# Changing a nanobody against a DUF503 protein

The target is a DUF503 domain-containing protein from a Myxococcales bacterium, and the sequence may be just one domain of it.

Target sequence: MFIGVLRLVFQIPGAASLKDRRRVVKSFKDRVRARFPVSIAEVGDLERYQVATLGVAIISGEAARCDEVLSAVSRAAAQANDAVLADVATEIIPFGAGGSSIRGGIEQALSRSSNTEEDT

Starting nanobody: QVQLQESGGGLVQPGGSLRLSCSASGSISSFNAMGWYRQALGKQRELVANINSGGGTAYIDSVKGRFTISRDNAKNMVYLQMNSLKPEDTAVYFCNAIVLGPRISYAFQFYWGQGTQVTVSS

A model of the two together, with the target as the first chain:
Amino acid sequence: MFIGVLRLVFQIPGAASLKDRRRVVKSFKDRVRARFPVSIAEVGDLERYQVATLGVAIISGEAARCDEVLSAVSRAAAQANDAVLADVATEIIPFGAGGSSIRGGIEQALSRSSNTEEDT
Amino acid sequence: QVQLQESGGGLVQPGGSLRLSCSASGSISSFNAMGWYRQALGKQRELVANINSGGGTAYIDSVKGRFTISRDNAKNMVYLQMNSLKPEDTAVYFCNAIVLGPRISYAFQFYWGQGTQVTVSS
């Protein structure tokens, strides 16, 4: 299992208040949620009306799927007209990387008296 | 690797105009966004203008109506036309580019030029 995480930092040069900032952030969050199977939340710079930090997360059985979706979200962020993408950070986190897969452990237990090579 | 090189800075009188240019090296046919930042002596670097790959632009309020950012994708060039220059526009101006590859886990890059000095004084 993989957890894809994306951090987006926006500058909002037209914002004159926290209210203006919240409007811009909400608009972007709504557009992302409408198009992508992700969780998105504001996670930083809450006291700064011209800067916003958003976190994005996706869970998949495939690291490539996390990468594909987060890449598309990042491109949408770069296309925003009411905010300027100023920084991007990402990580794809294997969950269970320090141990055997549950499926692998079950497969070994079932085949202890014989060797089973086919596992998908 | 993208290398950015600014040109067109200099000394100009208040009310004057300058055009800054930023060239990119290599075969980069598209950037996700490009922009101009400035840093005045003793101040933090600040956004001035940005242009995204769809042609959408953003400006800080202090330059709106006076500065125009434009992009020539065929030449890998970005321009900043600066009109009605004021002493408070005096700064080092930096070109910036955002290049997001098809896989964000491998290819997130923010590129910066070396800067060009703009000085507005009588």

The target's site includes a helical face from A64 to Q79, a loop from A80 to A83, a strand from V84 to I92, and nearby Q11 and P13. Numbering runs sequentially along each chain rather than following an antibody scheme.

All structures and binding effects here are predicted by computer, not measured at the bench. Each variant changes the nanobody and is compared with the parent, the best design up to that point.

## S53H, I104K and S105H

Q: In CDR2, S53 hydrogen-bonds to target Q79. In CDR3, I104 packs against target L70, S71 and T90, and S105 hydrogen-bonds to target D67. What do S53H, I104K and S105H do together?

A: Predicted binding is far weaker, and no reliable complex emerges. A charged lysine may suit the isoleucine's packing site poorly, or the histidines may be too bulky, but the effects cannot be separated.

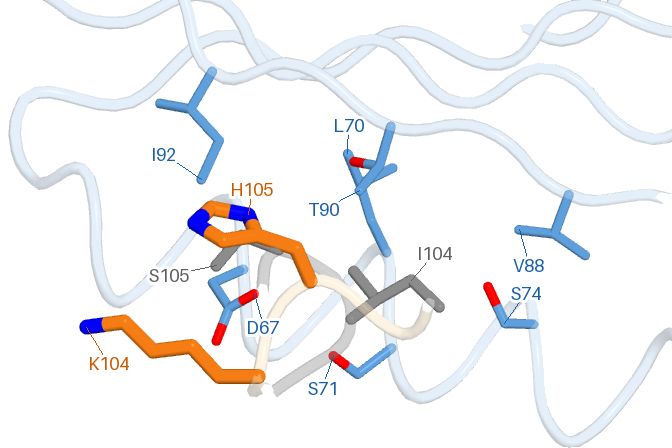
I104K and S105H near target D67, L70, S71 and T90, with old side chains gray, new ones orange and target residues blue. Throughout, dashed lines are the polar contacts of just the one model drawn; a bond that most other predictions lack is treated as absent in the text.

## R103V

Q: R103 in CDR3 lies against target D67. How does valine fare in its place?

A: Predicted affinity decreases sharply, leaving the binder's placement uncertain. Valine has neither arginine's reach nor its positive charge, both of which probably matter beside an aspartate.

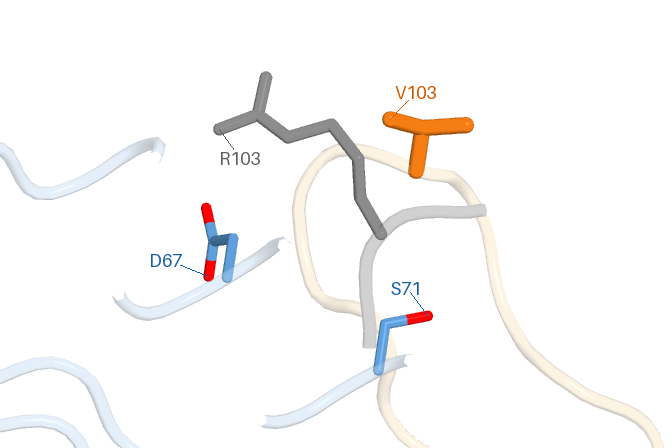
R103V with target D67 and S71.

## I104P

Q: Besides packing, I104 makes backbone hydrogen bonds to target D67 and S71. What follows from I104P?

A: The change is predicted to be very damaging, and no dependable binding arrangement is found. Proline lacks a backbone NH and restricts the loop's shape, so it could disrupt those bonds.

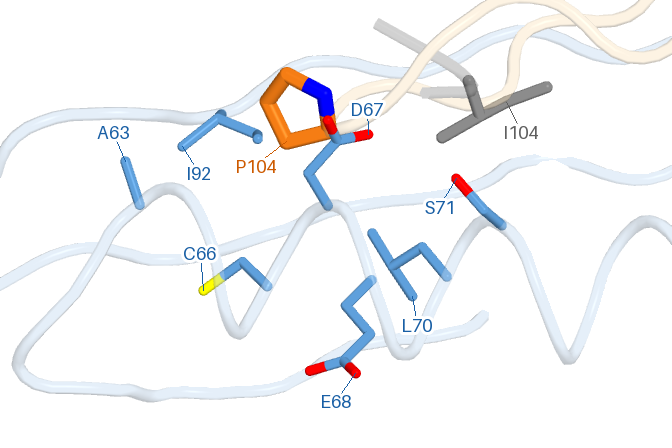
I104P on superimposed binders, near target D67, L70 and S71.

## F108I

Q: F108 in CDR3 rests on target V88. What happens when this ring becomes isoleucine?

A: The variant is predicted to bind more tightly and becomes the parent. Yet I108 has no consistent target contact, and binder I98 loses its packing on target L85. The contacts do not explain the gain.

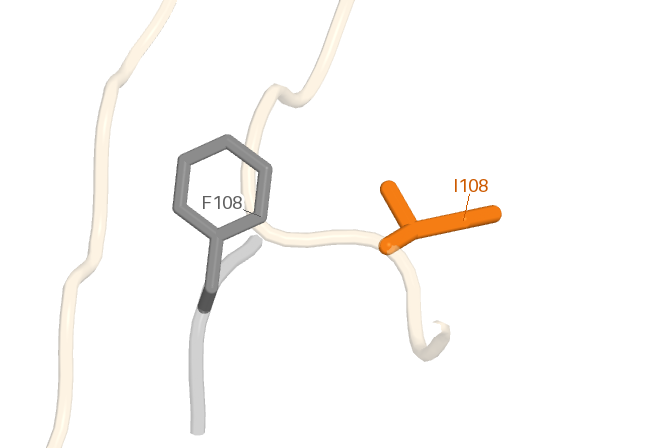
F108I on superimposed binders, with no target residue close enough to draw.

## L100K

Q: L100 in CDR3 packs against target S74 and R75. What is the effect of lysine here?

A: Predicted binding is much weaker, with no convincing docked structure. Leucine can lie along the hydrocarbon part of an arginine, whereas lysine's positive charge is likely to be repelled by target R75.

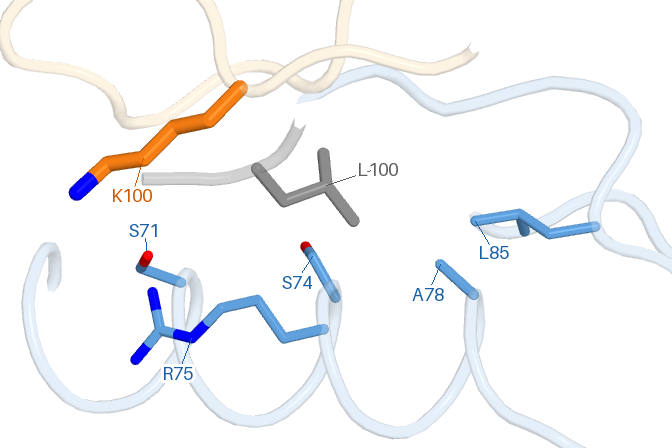
L100K with target S74, R75 and A78.

## N52G

Q: N52 in CDR2 hydrogen-bonds to target N81 and the backbone of target Q79 and A80. How does N52G compare?

A: It is far inferior by the score, and the complex becomes uncertain. Glycine removes the amide side chain and adds flexibility, either of which could loosen CDR2 from the target's loop.

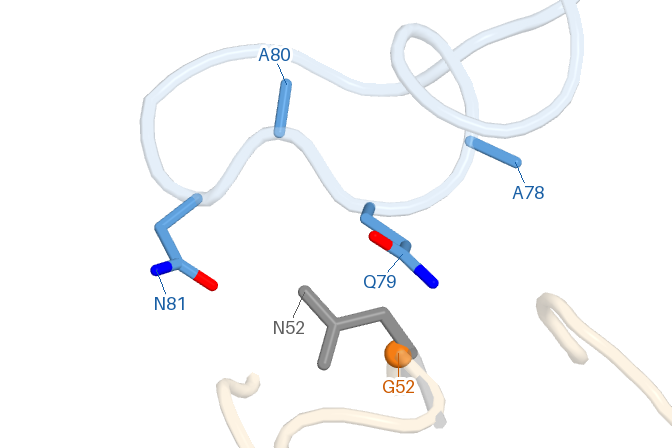
N52G on superimposed binders, near target Q79, A80 and N81.

## I98V, L100Y and S105D

Q: In the parent's CDR3, I98 grazes target L85, L100 packs on target S74 and R75, and S105 lightly touches target D67 and T90. What comes of I98V, L100Y and S105D?

A: Predicted affinity decreases greatly, and no trustworthy arrangement remains. Aspartate may repel target D67, and tyrosine may crowd the helix, though no single change can be blamed.

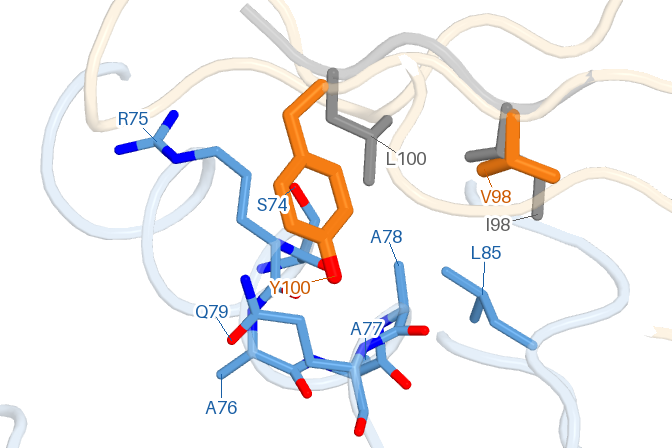
L100Y and I98V on superimposed binders, near target S74, R75, A78 and L85.

## N50S

Q: N50 in CDR2 sits against target V84. What does the smaller serine do?

A: This variant is predicted to bind more weakly. S50 still packs on target V84, so no lost partner accounts for the result. The shorter side chain may simply fill the space less well.

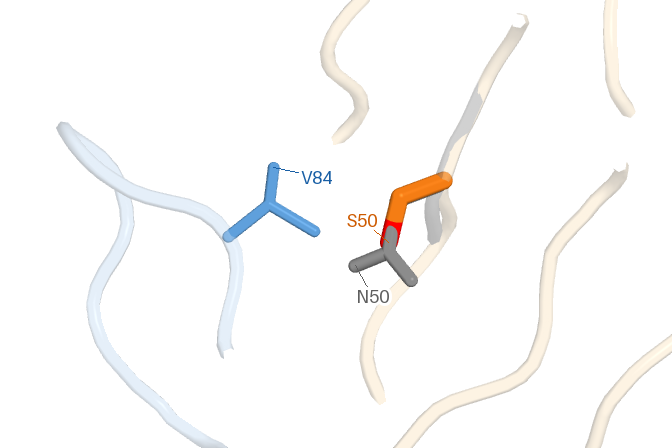
N50S with target V84.

## G56N, I98L and Y106F

Q: G56 in CDR2 only brushes target N81. In CDR3, I98 grazes target L85, and Y106 has no regular partner on the target. How do G56N, I98L and Y106F fare?

A: The combination is predicted to be advantageous, and all three changes pass into the new parent. N56 hydrogen-bonds to the backbone of target N81, L98 packs on target L85, and F106 still makes no lasting contact. Binder N52 meanwhile loses its bonds to target N81 and the Q79 backbone. The new bond and packing may outweigh that loss, but the credit belongs to the set.

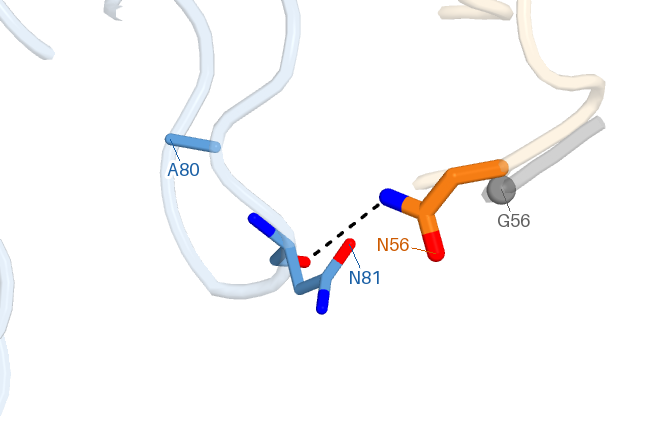
G56N with target A80 and N81.

## S53T

Q: S53 hydrogen-bonds to target Q79. What happens with threonine, which adds a methyl group?

A: Predicted affinity decreases. T53 keeps the bond, binder N52 regains its bond to the target's Q79 backbone, and binder I108 packs on target V88. However, binder R103 loses the salt bridge it makes to target D67 in the parent, and binder F110 stops packing on target L85. The extra bulk may shift the whole nanobody slightly.

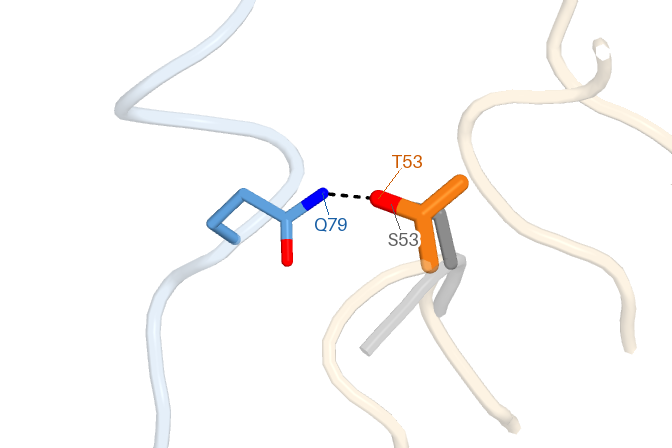
S53T with target Q79.

## F110Y

Q: F110 in CDR3 lies across the target's strand from L85 to V88. What does adding a hydroxyl do?

A: F110Y is predicted to be highly damaging. Y110 only skims target L85 and A86, and binder P102 loses its backbone hydrogen bond to target S71. The hydroxyl probably finds no room or partner, displacing the ring and disturbing CDR3.

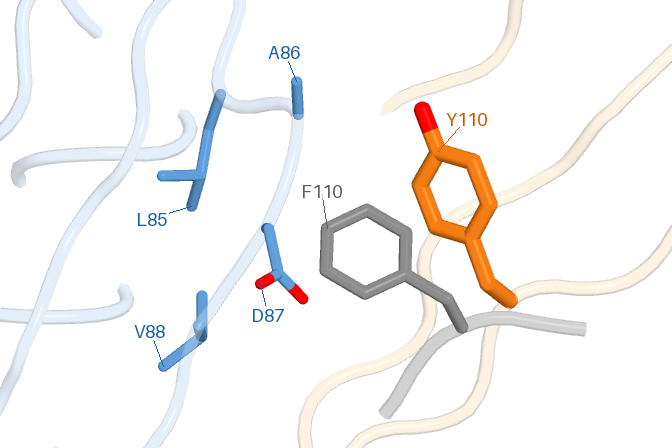
F110Y with target L85, A86, D87 and V88.

## N32F, L98F and R103P

Q: N32 in CDR1 lightly touches target R75, A78 and Q79. L98 packs on target L85, and R103 forms a salt bridge with target D67. What results from N32F, L98F and R103P?

A: Predicted binding is far weaker, and the nanobody cannot be placed reliably. Losing the arginine may be enough, judging by R103V, although the two new rings could also crowd the interface.

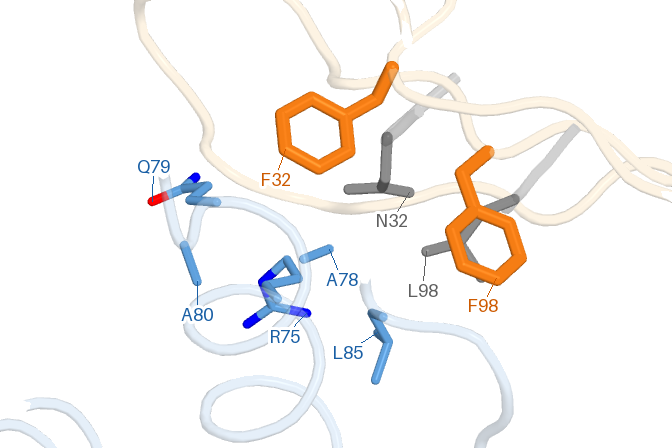
L98F and N32F with target R75, A78, Q79 and L85.

## L100F, R103G and S105R

Q: L100 packs on target S74 and R75, while R103 and S105 hold target D67 through a salt bridge and hydrogen bonds. What do L100F, R103G and S105R do?

A: The variant is predicted to bind much more weakly. F100 keeps leucine's partners and adds target A78, while binder N52 and I108 gain packing on target Q79 and V88, respectively. But G103 merely brushes target D67 and S71, R105 packs on target T90 instead of bonding to D67, and binder P102 and I104 lose their backbone bonds to target S71. Extra packing apparently cannot replace this polar network.

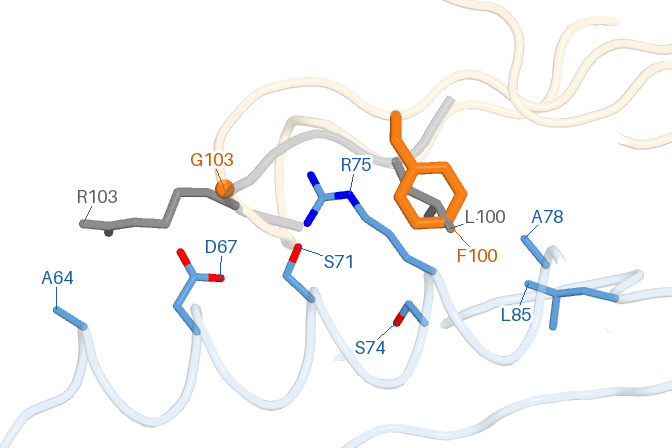
L100F and R103G with target D67, S71, S74, R75 and A78.

## A107R

Q: A107 in CDR3 has no consistent target contact. What does arginine do here?

A: The change is predicted to be tolerated, with about the same result, and the parent is kept. R107 also finds no steady partner, and binder F110 loses its packing on target L85. This position probably lies outside the main interface.

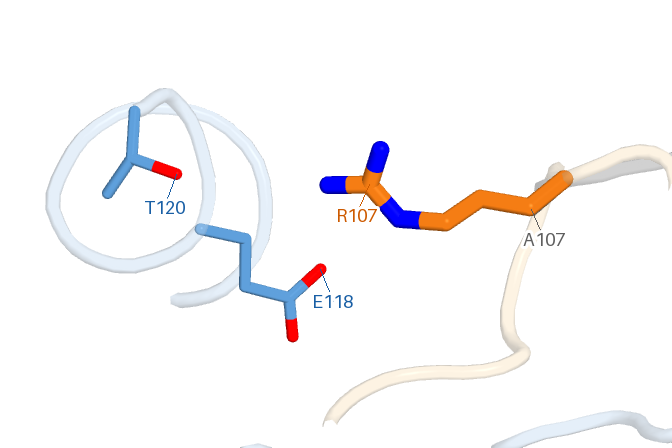
A107R with target E118 and T120.

## S53A

Q: S53 uses its hydroxyl to bond to target Q79. How does alanine compare?

A: Predicted affinity is essentially unchanged, and the parent stays. A53 makes no lasting target contact, so the hydrogen bond seems dispensable. Since threonine keeps that bond yet fares worse, small size may matter more here.

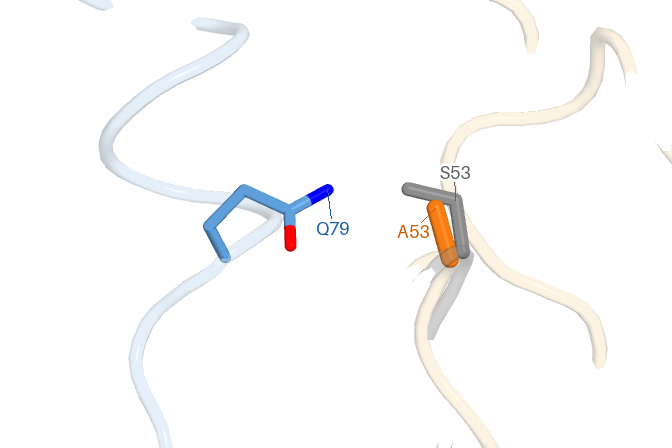
S53A with target Q79.

## A58I

Q: A58 in CDR2 just reaches target P13 and V84. What is the effect of isoleucine?

A: Predicted binding is stronger, and the change is kept. I58 packs on target P13, D82, A83 and V84, and binder N52 recovers its hydrogen bond to target N81. The larger hydrophobic side chain probably fills space that alanine leaves open.

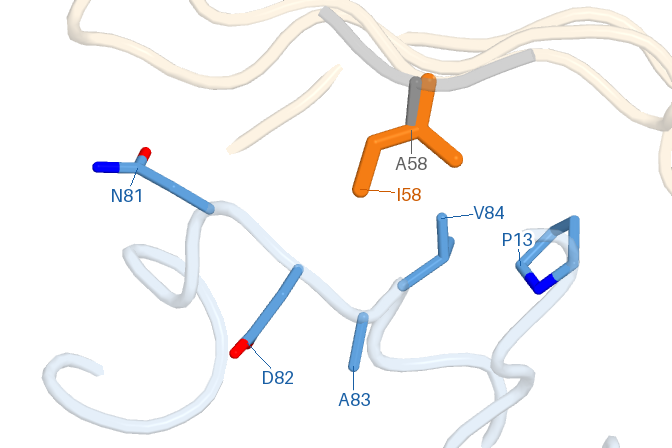
A58I with target P13, D82, A83 and V84.

## The overall best design

The A58I variant is the best overall, carrying G56N, A58I, I98L, Y106F and F108I. It is predicted to bind far more tightly than the starting nanobody, with a confidently modelled interface.

Final nanobody: QVQLQESGGGLVQPGGSLRLSCSASGSISSFNAMGWYRQALGKQRELVANINSGGNTIYIDSVKGRFTISRDNAKNMVYLQMNSLKPEDTAVYFCNALVLGPRISFAIQFYWGQGTQVTVSS

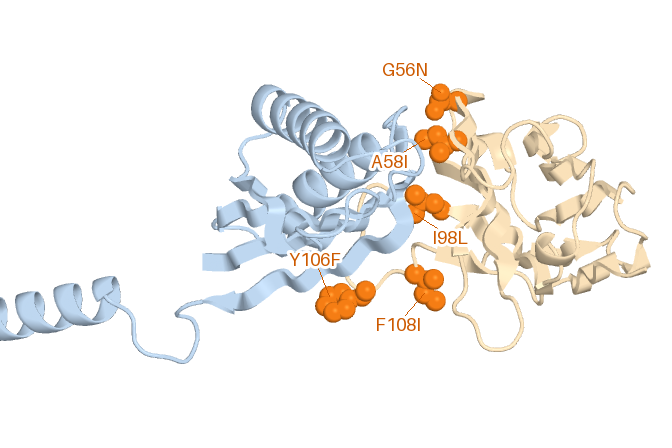
The whole final complex, with the target pale blue, the binder pale orange and side chains that differ from the start as orange spheres.

## What this target wants from a binder

On the helical face, the predictions favor keeping CDR3's polar network: binder R103 and S105 on target D67, and the backbone of binder 101 to 104 bonded to target R75, S71 and D67. They also favor hydrophobic leucine at binder position 100 and isoleucine at 104.

Along the target's strand, they favor plain phenylalanine at binder 110. Leucine at 98 fits against target L85, although it is tested only with other changes. Isoleucine is preferred to phenylalanine at 108, for unclear reasons.

Around the target's loop, they favor asparagine at binder 50 and 52, a small residue at 53, and isoleucine at 58 to cover target P13 and V84. Asparagine at 56 adds a hydrogen bond, though its own benefit is not isolated.

The predictions argue against positive charge facing target R75, removing the arginine beside target D67, proline at binder 104, glycine at 52, extra bulk at 53 and a hydroxyl on the ring at 110.